# Changing a nanobody against a PemK/MazF family toxin

The target was a type II toxin-antitoxin system PemK/MazF family toxin from Bacillaceae.

Target sequence: MIRMMDIMMFEKRDIVLVPFPFSDKDASKRRPAVILSHNEHYRRYGKYVCAAITSQANSKLRNRYEYKLMDTLSVGLIYADQWVLPNKIFTIEDRLIIKKLGAMSEYDFNQVISMFYEIFF

Starting nanobody (VHH), numbered sequentially along the chain: EVKLVESGGGLVQPGGSLRLSCAASGSTLIFRLMGWYRQTPGKQRDLVADIISVGLASYGDSVKGRFTISRDNTKNTVYLQMNSLKPEDTAVYYCYGYLYGSGEYWGQGTQVTVSS

Predicted complex (target, then binder):
């Protein structure tokens, strides 16, 4: 079988729609996610490393472990108030990504990456 | 030119069934996402169902359990089996497709009318 060309892949900072981790018989639950991994990671390992984007951040927690996005509707998200949570990191195969919604701003993306570094170090 | 062509709409009694089909032409690439939206007068288009190329499907709340979406990737075609139809299902049904790199495509729509 001829695969889709590898050069037509999602890229770092893309905001994509992915299935939420519920039963596969009800995929009505879908969540946006940002691709964190470098494009070379996909070429080498065939998977994307992603972080989920949520509209239900826990405002009772310390904000340095939750990053509120500055640009949301303008980058294809549907809610004005959305967050990246550091404990919502996962890998996904290309074939399970539903579609591209947009691309995260460079500013927001750099802040998200900095937040992950702070969690590990 | 990439086109989506719907068929199978029509008039049906409440409790009846219809099967919609939508064939994509003008592309040899498999659509990553295909599906159906519907629009009633005075409202925006609402998702009815969609399905990605690997067969994972999603449904709107009002049609779960009554409608079944499926696709045939070799024919670049999506199907919607609509059972237990209600007057509230009356709408124009639009085929939708997402092709990576090219974006979104819409069909011209097909009328479904559920009336006694």
């Amino acid at each position: 079988m001829i695969r889709m060309m590898d050069i037509m892949m999602f890229e770092k900072r893309d905001i994509v729609l992915v299935p939420f981790p519920f039963s596969d018989k009800d995929a009505s639950k879908r969540r946006p996610a940002v691709i964190l991994s470098h494009n070379e990671h996909y070429r080498r390992y065939g998977k994307y490393v992603c972080a989920a984007i949520t509209s239900q951040a826990n405002s009772k927690l310390r904000n340095r472990y939750e990053y509120k996005l500055m640009d949301t509707l303008s980058v294809g998200l549907i809610y004005a108030d959305q967050w990246v949570l550091p404990n919502k990191i996962f890998t996904i195969e290309d074939r399970l990504i539903i579609k591209k919604l947009g691309a995260m701003s460079e500013y927001d993306f750099n802040q998200v990456i900095s937040m992950f570094y702070e969690i590990f170090f | 030119e990439v086109k989506l062509v719907e068929s199978g709409g029509g008039l049906v009694q409440p409790g009846g069934s219809l099967r919609l089909s939508c064939a994509a032409s003008g592309s040899t690439l498999i659509f990553r996402l295909m599906g159906w939206y519907r629009q009633t007068p005075g409202k925006q288009r609402d998702l009815v169902a969609d399905i990605i190329s690997v067969g994972l499907a999603s449904y709107g709340d009002s049609v779960k359990g009554r409608f079944t979406i499926s696709r045939d990737n070799t024919k670049n075609t999506v199907y919607l089996q609509m059972n237990s139809l209600k007057p509230e299902d009356t709408a124009v049904y639009y085929c939708y497709g997402y092709l990576y790199g090219s974006g979104e495509y819409w069909g011209q729509g097909t009328q479904v009318t559920v009336s006694s």

All structures and binding outcomes described here were computed, and none was measured.

(1) With the starting design as the template, changing L to E at position 33 in CDR1 caused a large loss of predicted affinity. L33 had rested against target I98, and the mutant could not be placed reliably on the target. A charged carboxylate was probably a poor partner for that hydrophobic side chain.

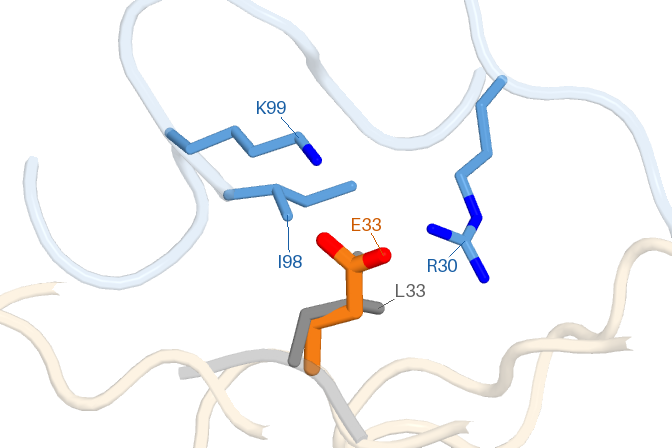
L to E at position 33, with the old side chain in gray, the new one in orange and target R30, I98 and K99 in blue. These views use one predicted model apiece and draw its polar contacts as dashes; the text counts only contacts that most of the models share.

(2) The complex bearing Y to E at position 98 in CDR3 was predicted to be far looser than the template's. Y98 had lain against target K99. Although glutamate can pair with lysine, no dependable binding mode emerged, suggesting that a ring along the lysine's carbon chain mattered more than opposite charge.

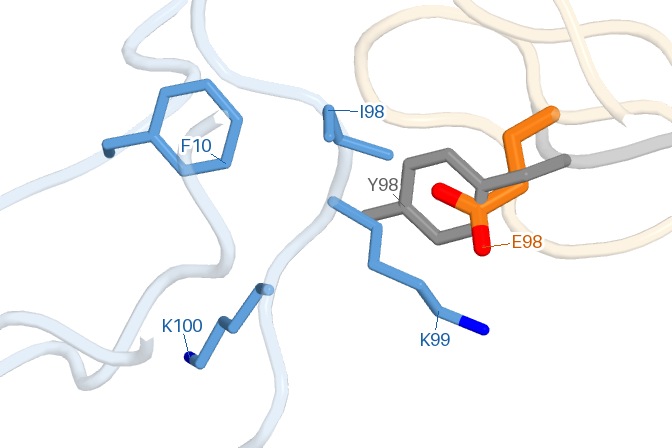
Y to E at position 98, with target F10, I98, K99 and K100.

(3) The mutant with E to S at position 104 in CDR3 was expected to bind on par with the template. The salt bridge to target K99 disappeared, as did the packing of binder R32 against target I98. Both seemed dispensable in this setting, but the change brought no advantage and was not kept.

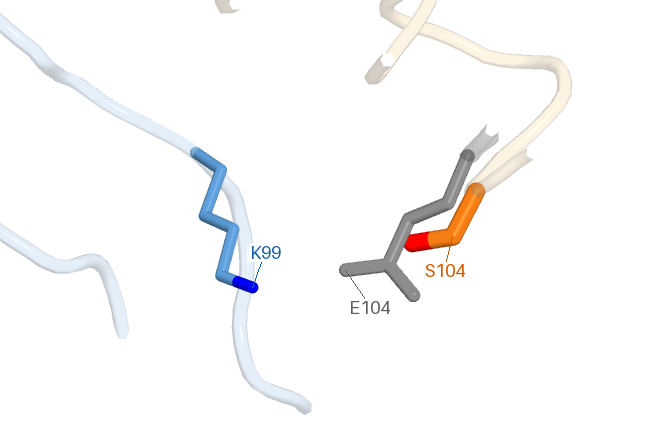
E to S at position 104, with target K99.

(4) The modeled complex suggested that S to L at position 58 in CDR2 left binding about the same. Serine had only grazed target S28 and R30, whereas leucine settled against that arginine, and binder Y100 gained a hydrogen bond to the backbone of target M8. The added contacts did not translate into a benefit, and the template kept its serine.

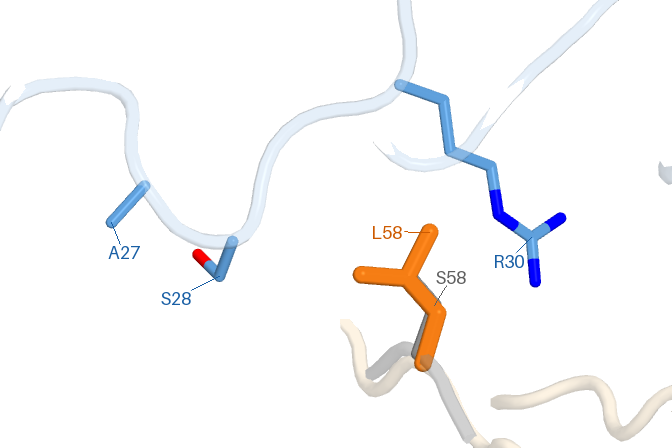
S to L at position 58, with target A27, S28 and R30.

(5) The effect of Y to M at position 98 was a sharp reduction in predicted target engagement. Without the ring against target K99, the mutant had no well-defined position. Since neither acidic glutamate nor nonpolar methionine could stand in, the site probably depended on tyrosine's flat shape, its hydroxyl, or both.

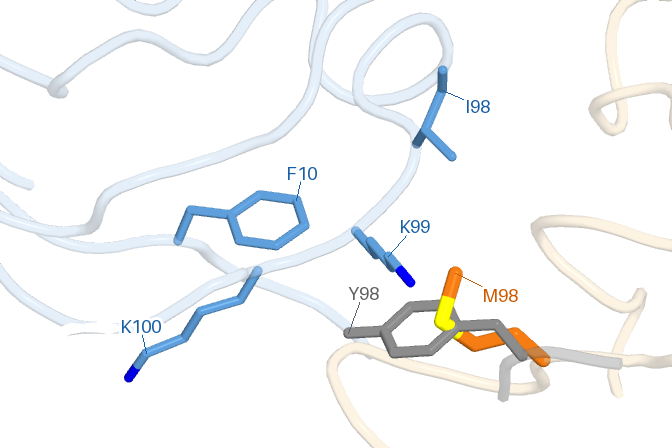
Y to M at position 98, with target F10, I98, K99 and K100.

(6) As I read the prediction, L to P at position 56 in CDR2 was a large loss for binding. Leucine had covered a nonpolar patch formed by target P19 and A27, and the mutant's placement was uncertain. Proline has less reach and restricts the backbone, either of which could have spoiled the fit.

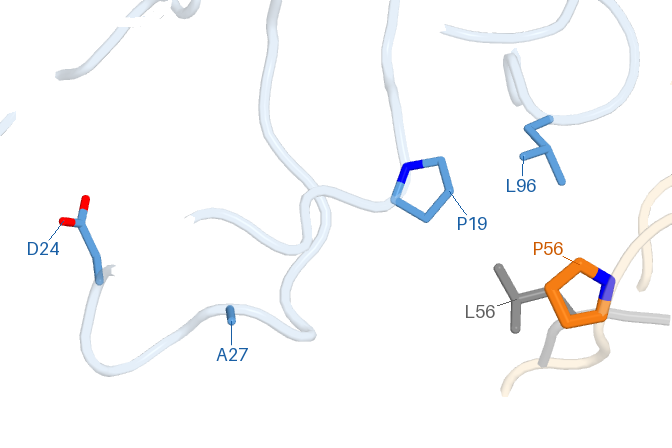
L to P at position 56, with target P19, D24, A27 and L96.

(7) As a result of Y to F at position 96 in CDR3, predicted affinity fell. Y96 had formed a hydrogen bond with target K99, and the mutant gave no trustworthy arrangement. Phenylalanine keeps the ring and lacks only the hydroxyl, which pointed to that hydrogen bond as useful.

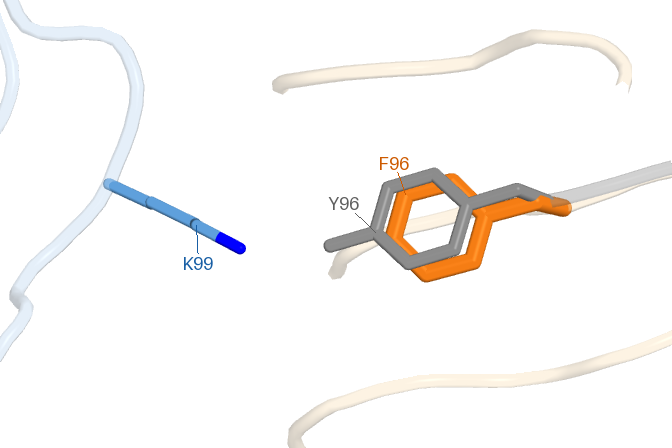
Y to F at position 96, with target K99.

(8) The complex bearing both L to R at position 29 in CDR1 and L to A at position 56 was predicted to be far looser than the template's. L29 had only brushed target M4, while L56 had covered target P19 and A27. The mutant could not be positioned with confidence. A new charge near methionine or the loss of nonpolar bulk could have been responsible, and the starting design remained the template.

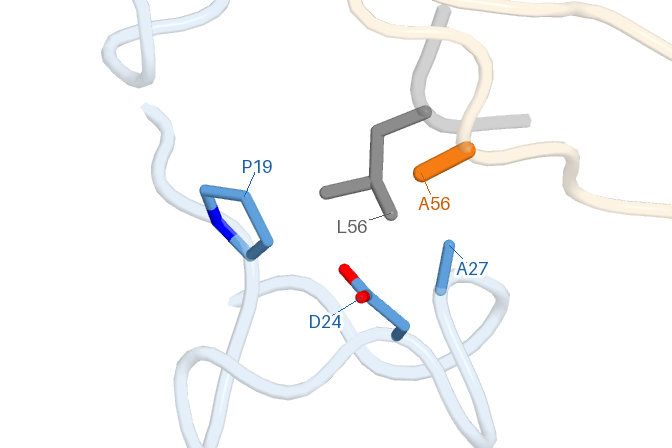
L to A at position 56, with target P19, D24 and A27.

(9) The mutant combining L to F at position 29 with I to L at position 30 was expected to bind more strongly than the template. Where L29 had skimmed target M4, F29 lay against target R3 and M5. I30 had made no lasting contact, but L30 met target I2 and M4 and formed a backbone-to-backbone hydrogen bond with target R3. Binder T28 also bonded backbone to backbone with that arginine, and binder N76 reached target I2. CDR1 appeared to have caught the target's N-terminal stretch, though neither change could be credited alone. This mutant became the template.

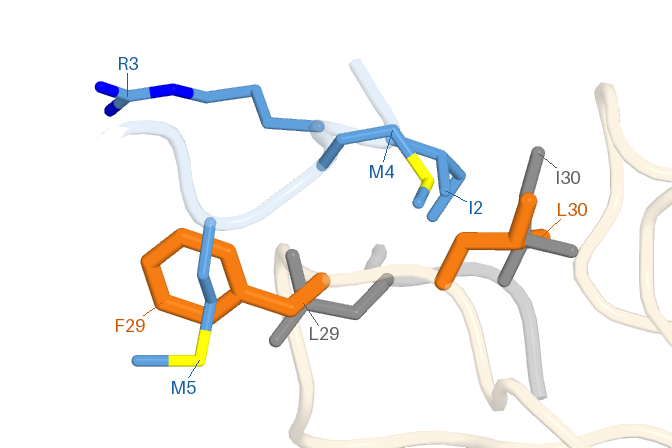
L to F at position 29 and I to L at position 30, with target I2, R3, M4 and M5.

(10) The modeled complex suggested that S to Y at position 58 tightened binding. Tyrosine pressed against target S28 and R30, which serine had hardly reached. Leucine had touched the same arginine without benefit on the earlier template, so the gain may have come from a broad aromatic face, which suits arginine's flat, charged end. Y58 was carried forward.

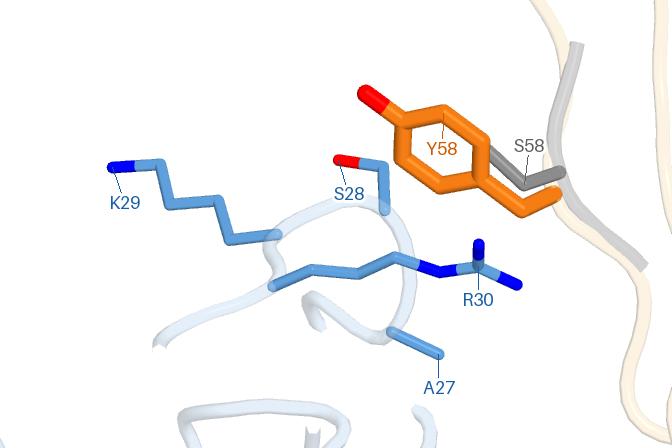
S to Y at position 58, with target A27, S28, K29 and R30.

(11) With D to Y at position 50 in CDR2, predicted target engagement dropped far below the template's. D50 had formed a salt bridge with target R30, and the mutant found no convincing placement. Tyrosine removed the negative charge and added bulk, so the side chain that suited this arginine from position 58 apparently did not suit it from here.

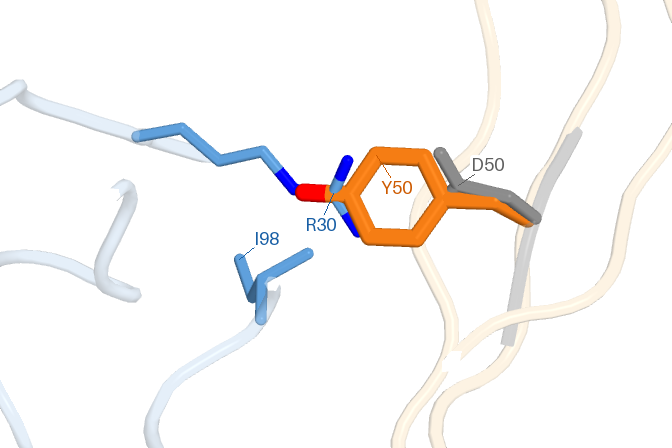
D to Y at position 50, laid onto the template's pose, with target R30 and I98.

(12) To my eye, L to Q at position 30 together with L to P at position 56 was a large predicted loss. Q30 gave up the packing on target I2 and M4 and the backbone bond to target R3, and P56 let go of target P19, although binder F29 gained contact with target M4. Proline alone had already been costly, so glutamine's share remained unknown.

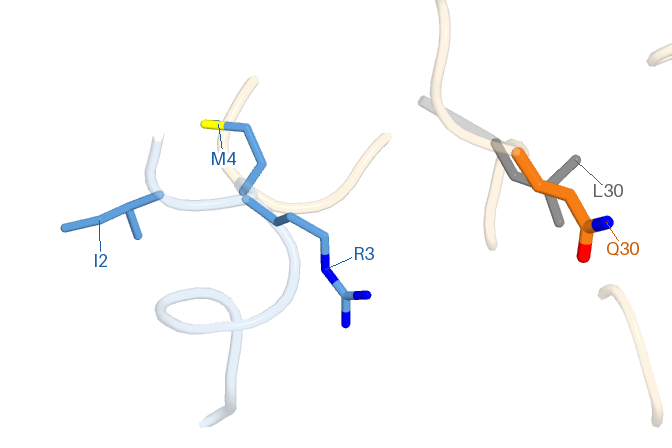
L to Q at position 30, with target I2, R3 and M4.

(13) As a result of V to Q at position 54 in CDR2, much predicted affinity was lost. Both side chains lay against target R95, and binder Y58 lost its contact with target S28. These small differences did not explain so large a drop, though a compact nonpolar residue may fit here better than a long polar one.

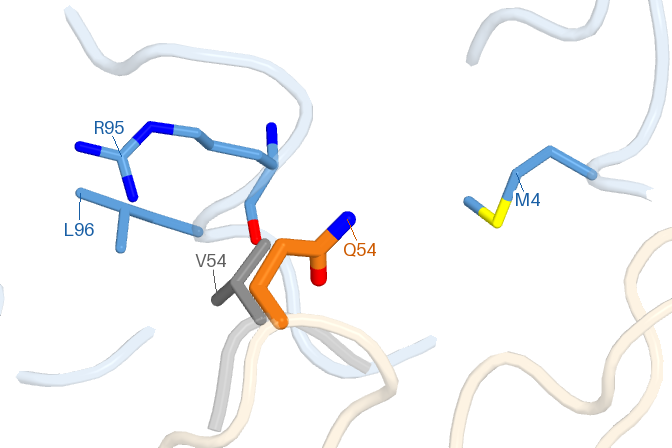
V to Q at position 54, with target M4, R95 and L96.

(14) The complex bearing G to L at position 103 in CDR3 was predicted to be tighter than the template's. Neither residue touched the target consistently. Binder F29 gained packing on target M4 and M8, while binder Y100 lost its contact with target F10 and its hydrogen bond to the backbone of target M9. The contacts gave no clear explanation, but replacing a flexible glycine may have influenced the loop's shape. L103 joined the template.

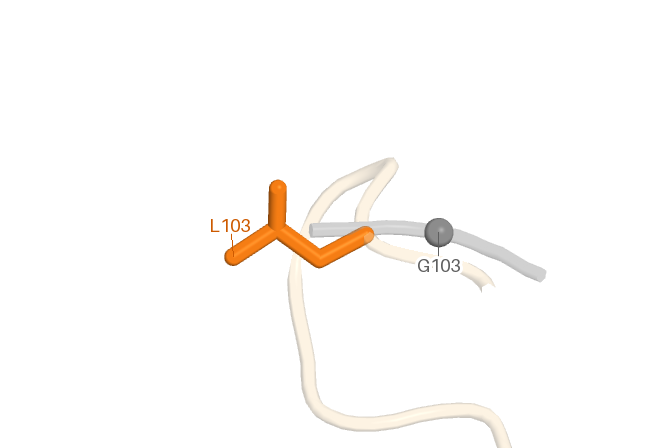
G to L at position 103, with no target residue close enough to be drawn.

(15) The mutant with D to P at position 50 was expected to bind far more weakly than the template. Proline could not supply the salt bridge to target R30, and no reliable complex emerged. It may also have strained the backbone, but the missing charge was what it shared with the earlier tyrosine.

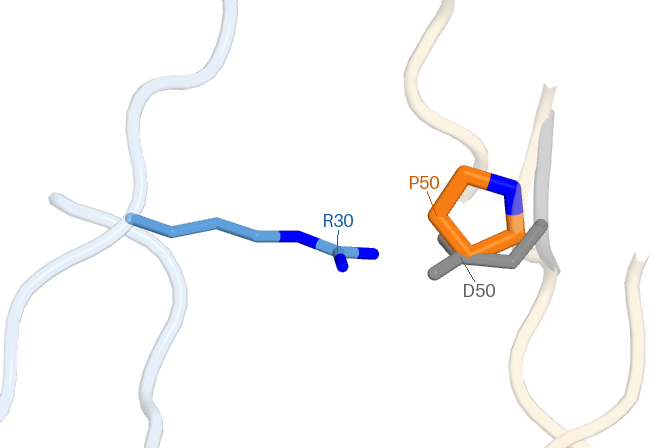
D to P at position 50, laid onto the template's pose, with target R30.

(16) The modeled complex suggested that Y to S at position 98 greatly loosened binding. In this template, Y98 lay along target K99 and hydrogen-bonded to the backbone of target K100, and serine kept neither contact. The binder shifted, with its F29 trading target M4 and M8 for target I2 and its R32 coming off target I98. Serine has a hydroxyl too, but presumably lacked the necessary reach and surface.

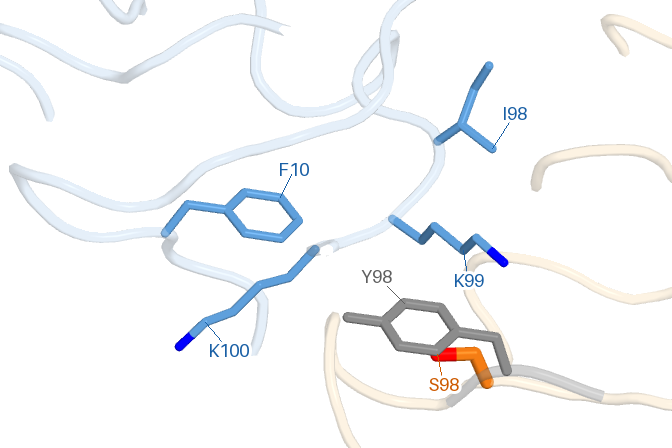
Y to S at position 98, with target F10, I98, K99 and K100.

(17) The joint effect of Y to R at position 58 and Y to G at position 100 in CDR3 was a steep fall in predicted engagement. The tyrosines had rested on target R30 and M8, respectively, and the mutant's binding mode was unresolved. Repulsion between arginines and lost packing on methionine were both plausible causes, but could not be separated.

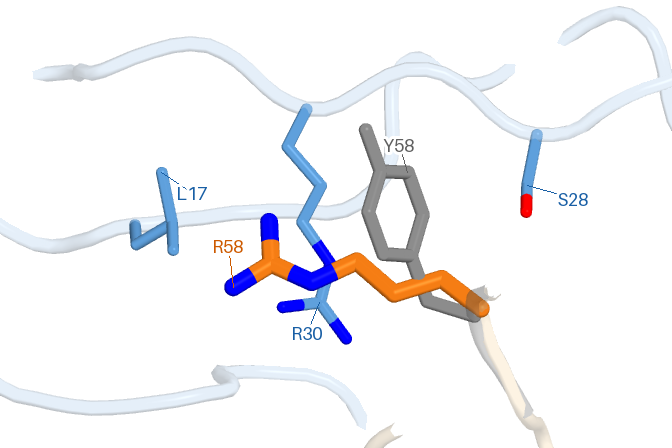
Y to R at position 58, laid onto the template's pose, with target L17, S28 and R30.

(18) In my reading, E to M at position 104 was a loss for predicted binding. The salt bridge to target K99 gave way to a glancing contact, and binder F29 came off target M8. Serine had removed the same bridge without penalty, so the cost may have reflected methionine's nonpolar bulk or the changed template. E104 was retained.

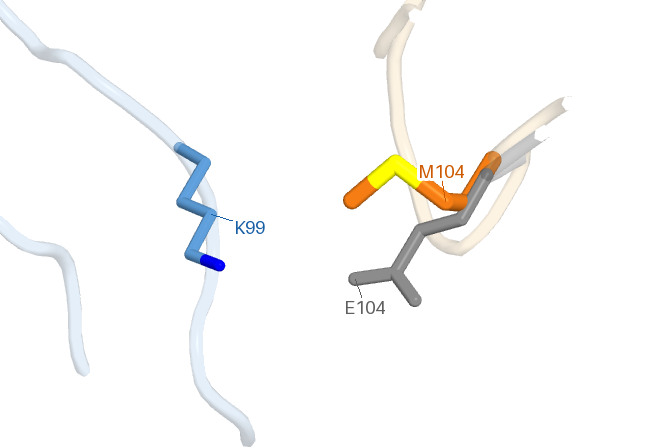
E to M at position 104, with target K99.

The best design was mutant 14, which was predicted to bind far better than the start. It carried L to F at position 29, I to L at position 30, S to Y at position 58 and G to L at position 103.

Final sequence: EVKLVESGGGLVQPGGSLRLSCAASGSTFLFRLMGWYRQTPGKQRDLVADIISVGLAYYGDSVKGRFTISRDNTKNTVYLQMNSLKPEDTAVYYCYGYLYGSLEYWGQGTQVTVSS

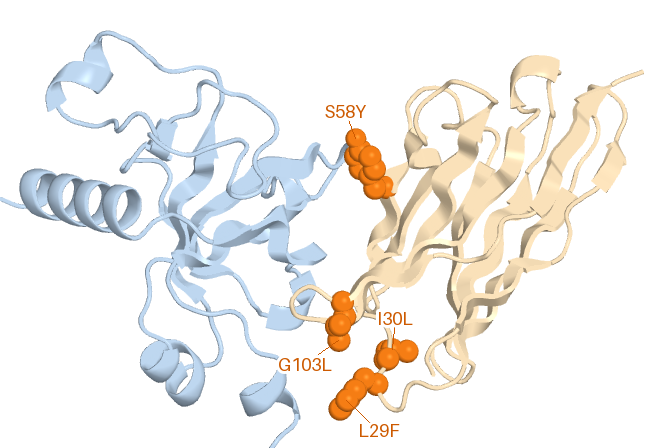
The whole final complex, with the target in pale blue, the binder in pale orange and the side chains that differ from the start as orange spheres.

The final interface was modeled with confidence. In it, binder L33 and I52 covered target I98, with I52 also reaching target L96. Binder R32 lay against target F10 and I98, formed a salt bridge with target D94 and hydrogen-bonded to the backbone of target D94 and I97. R32 and I52 were never varied, so their importance rested on contacts alone.

Around this core, the predictions favored meeting the target's basic residues with both a polar partner and an aromatic ring: binder D50 and Y58 for target R30, and the hydroxyl of binder Y96 and the ring of binder Y98 for target K99. They also favored nonpolar V54 and L56 in the binder, against target R95 and P19. The binder pair F29 and L30 and the largely indirect L103 were preferred as well, although of these only F29 held steady contacts in the final complex, lying on target M4 and sharing target M8 with binder Y100.

The predictions disfavored an acid at binder position 33, loss of the acid at 50, glutamine at 54, proline at 56, removal of the hydroxyl at 96 and every replacement tried for Y98. At position 104, they tolerated serine on the starting design but favored glutamate over methionine on the final one.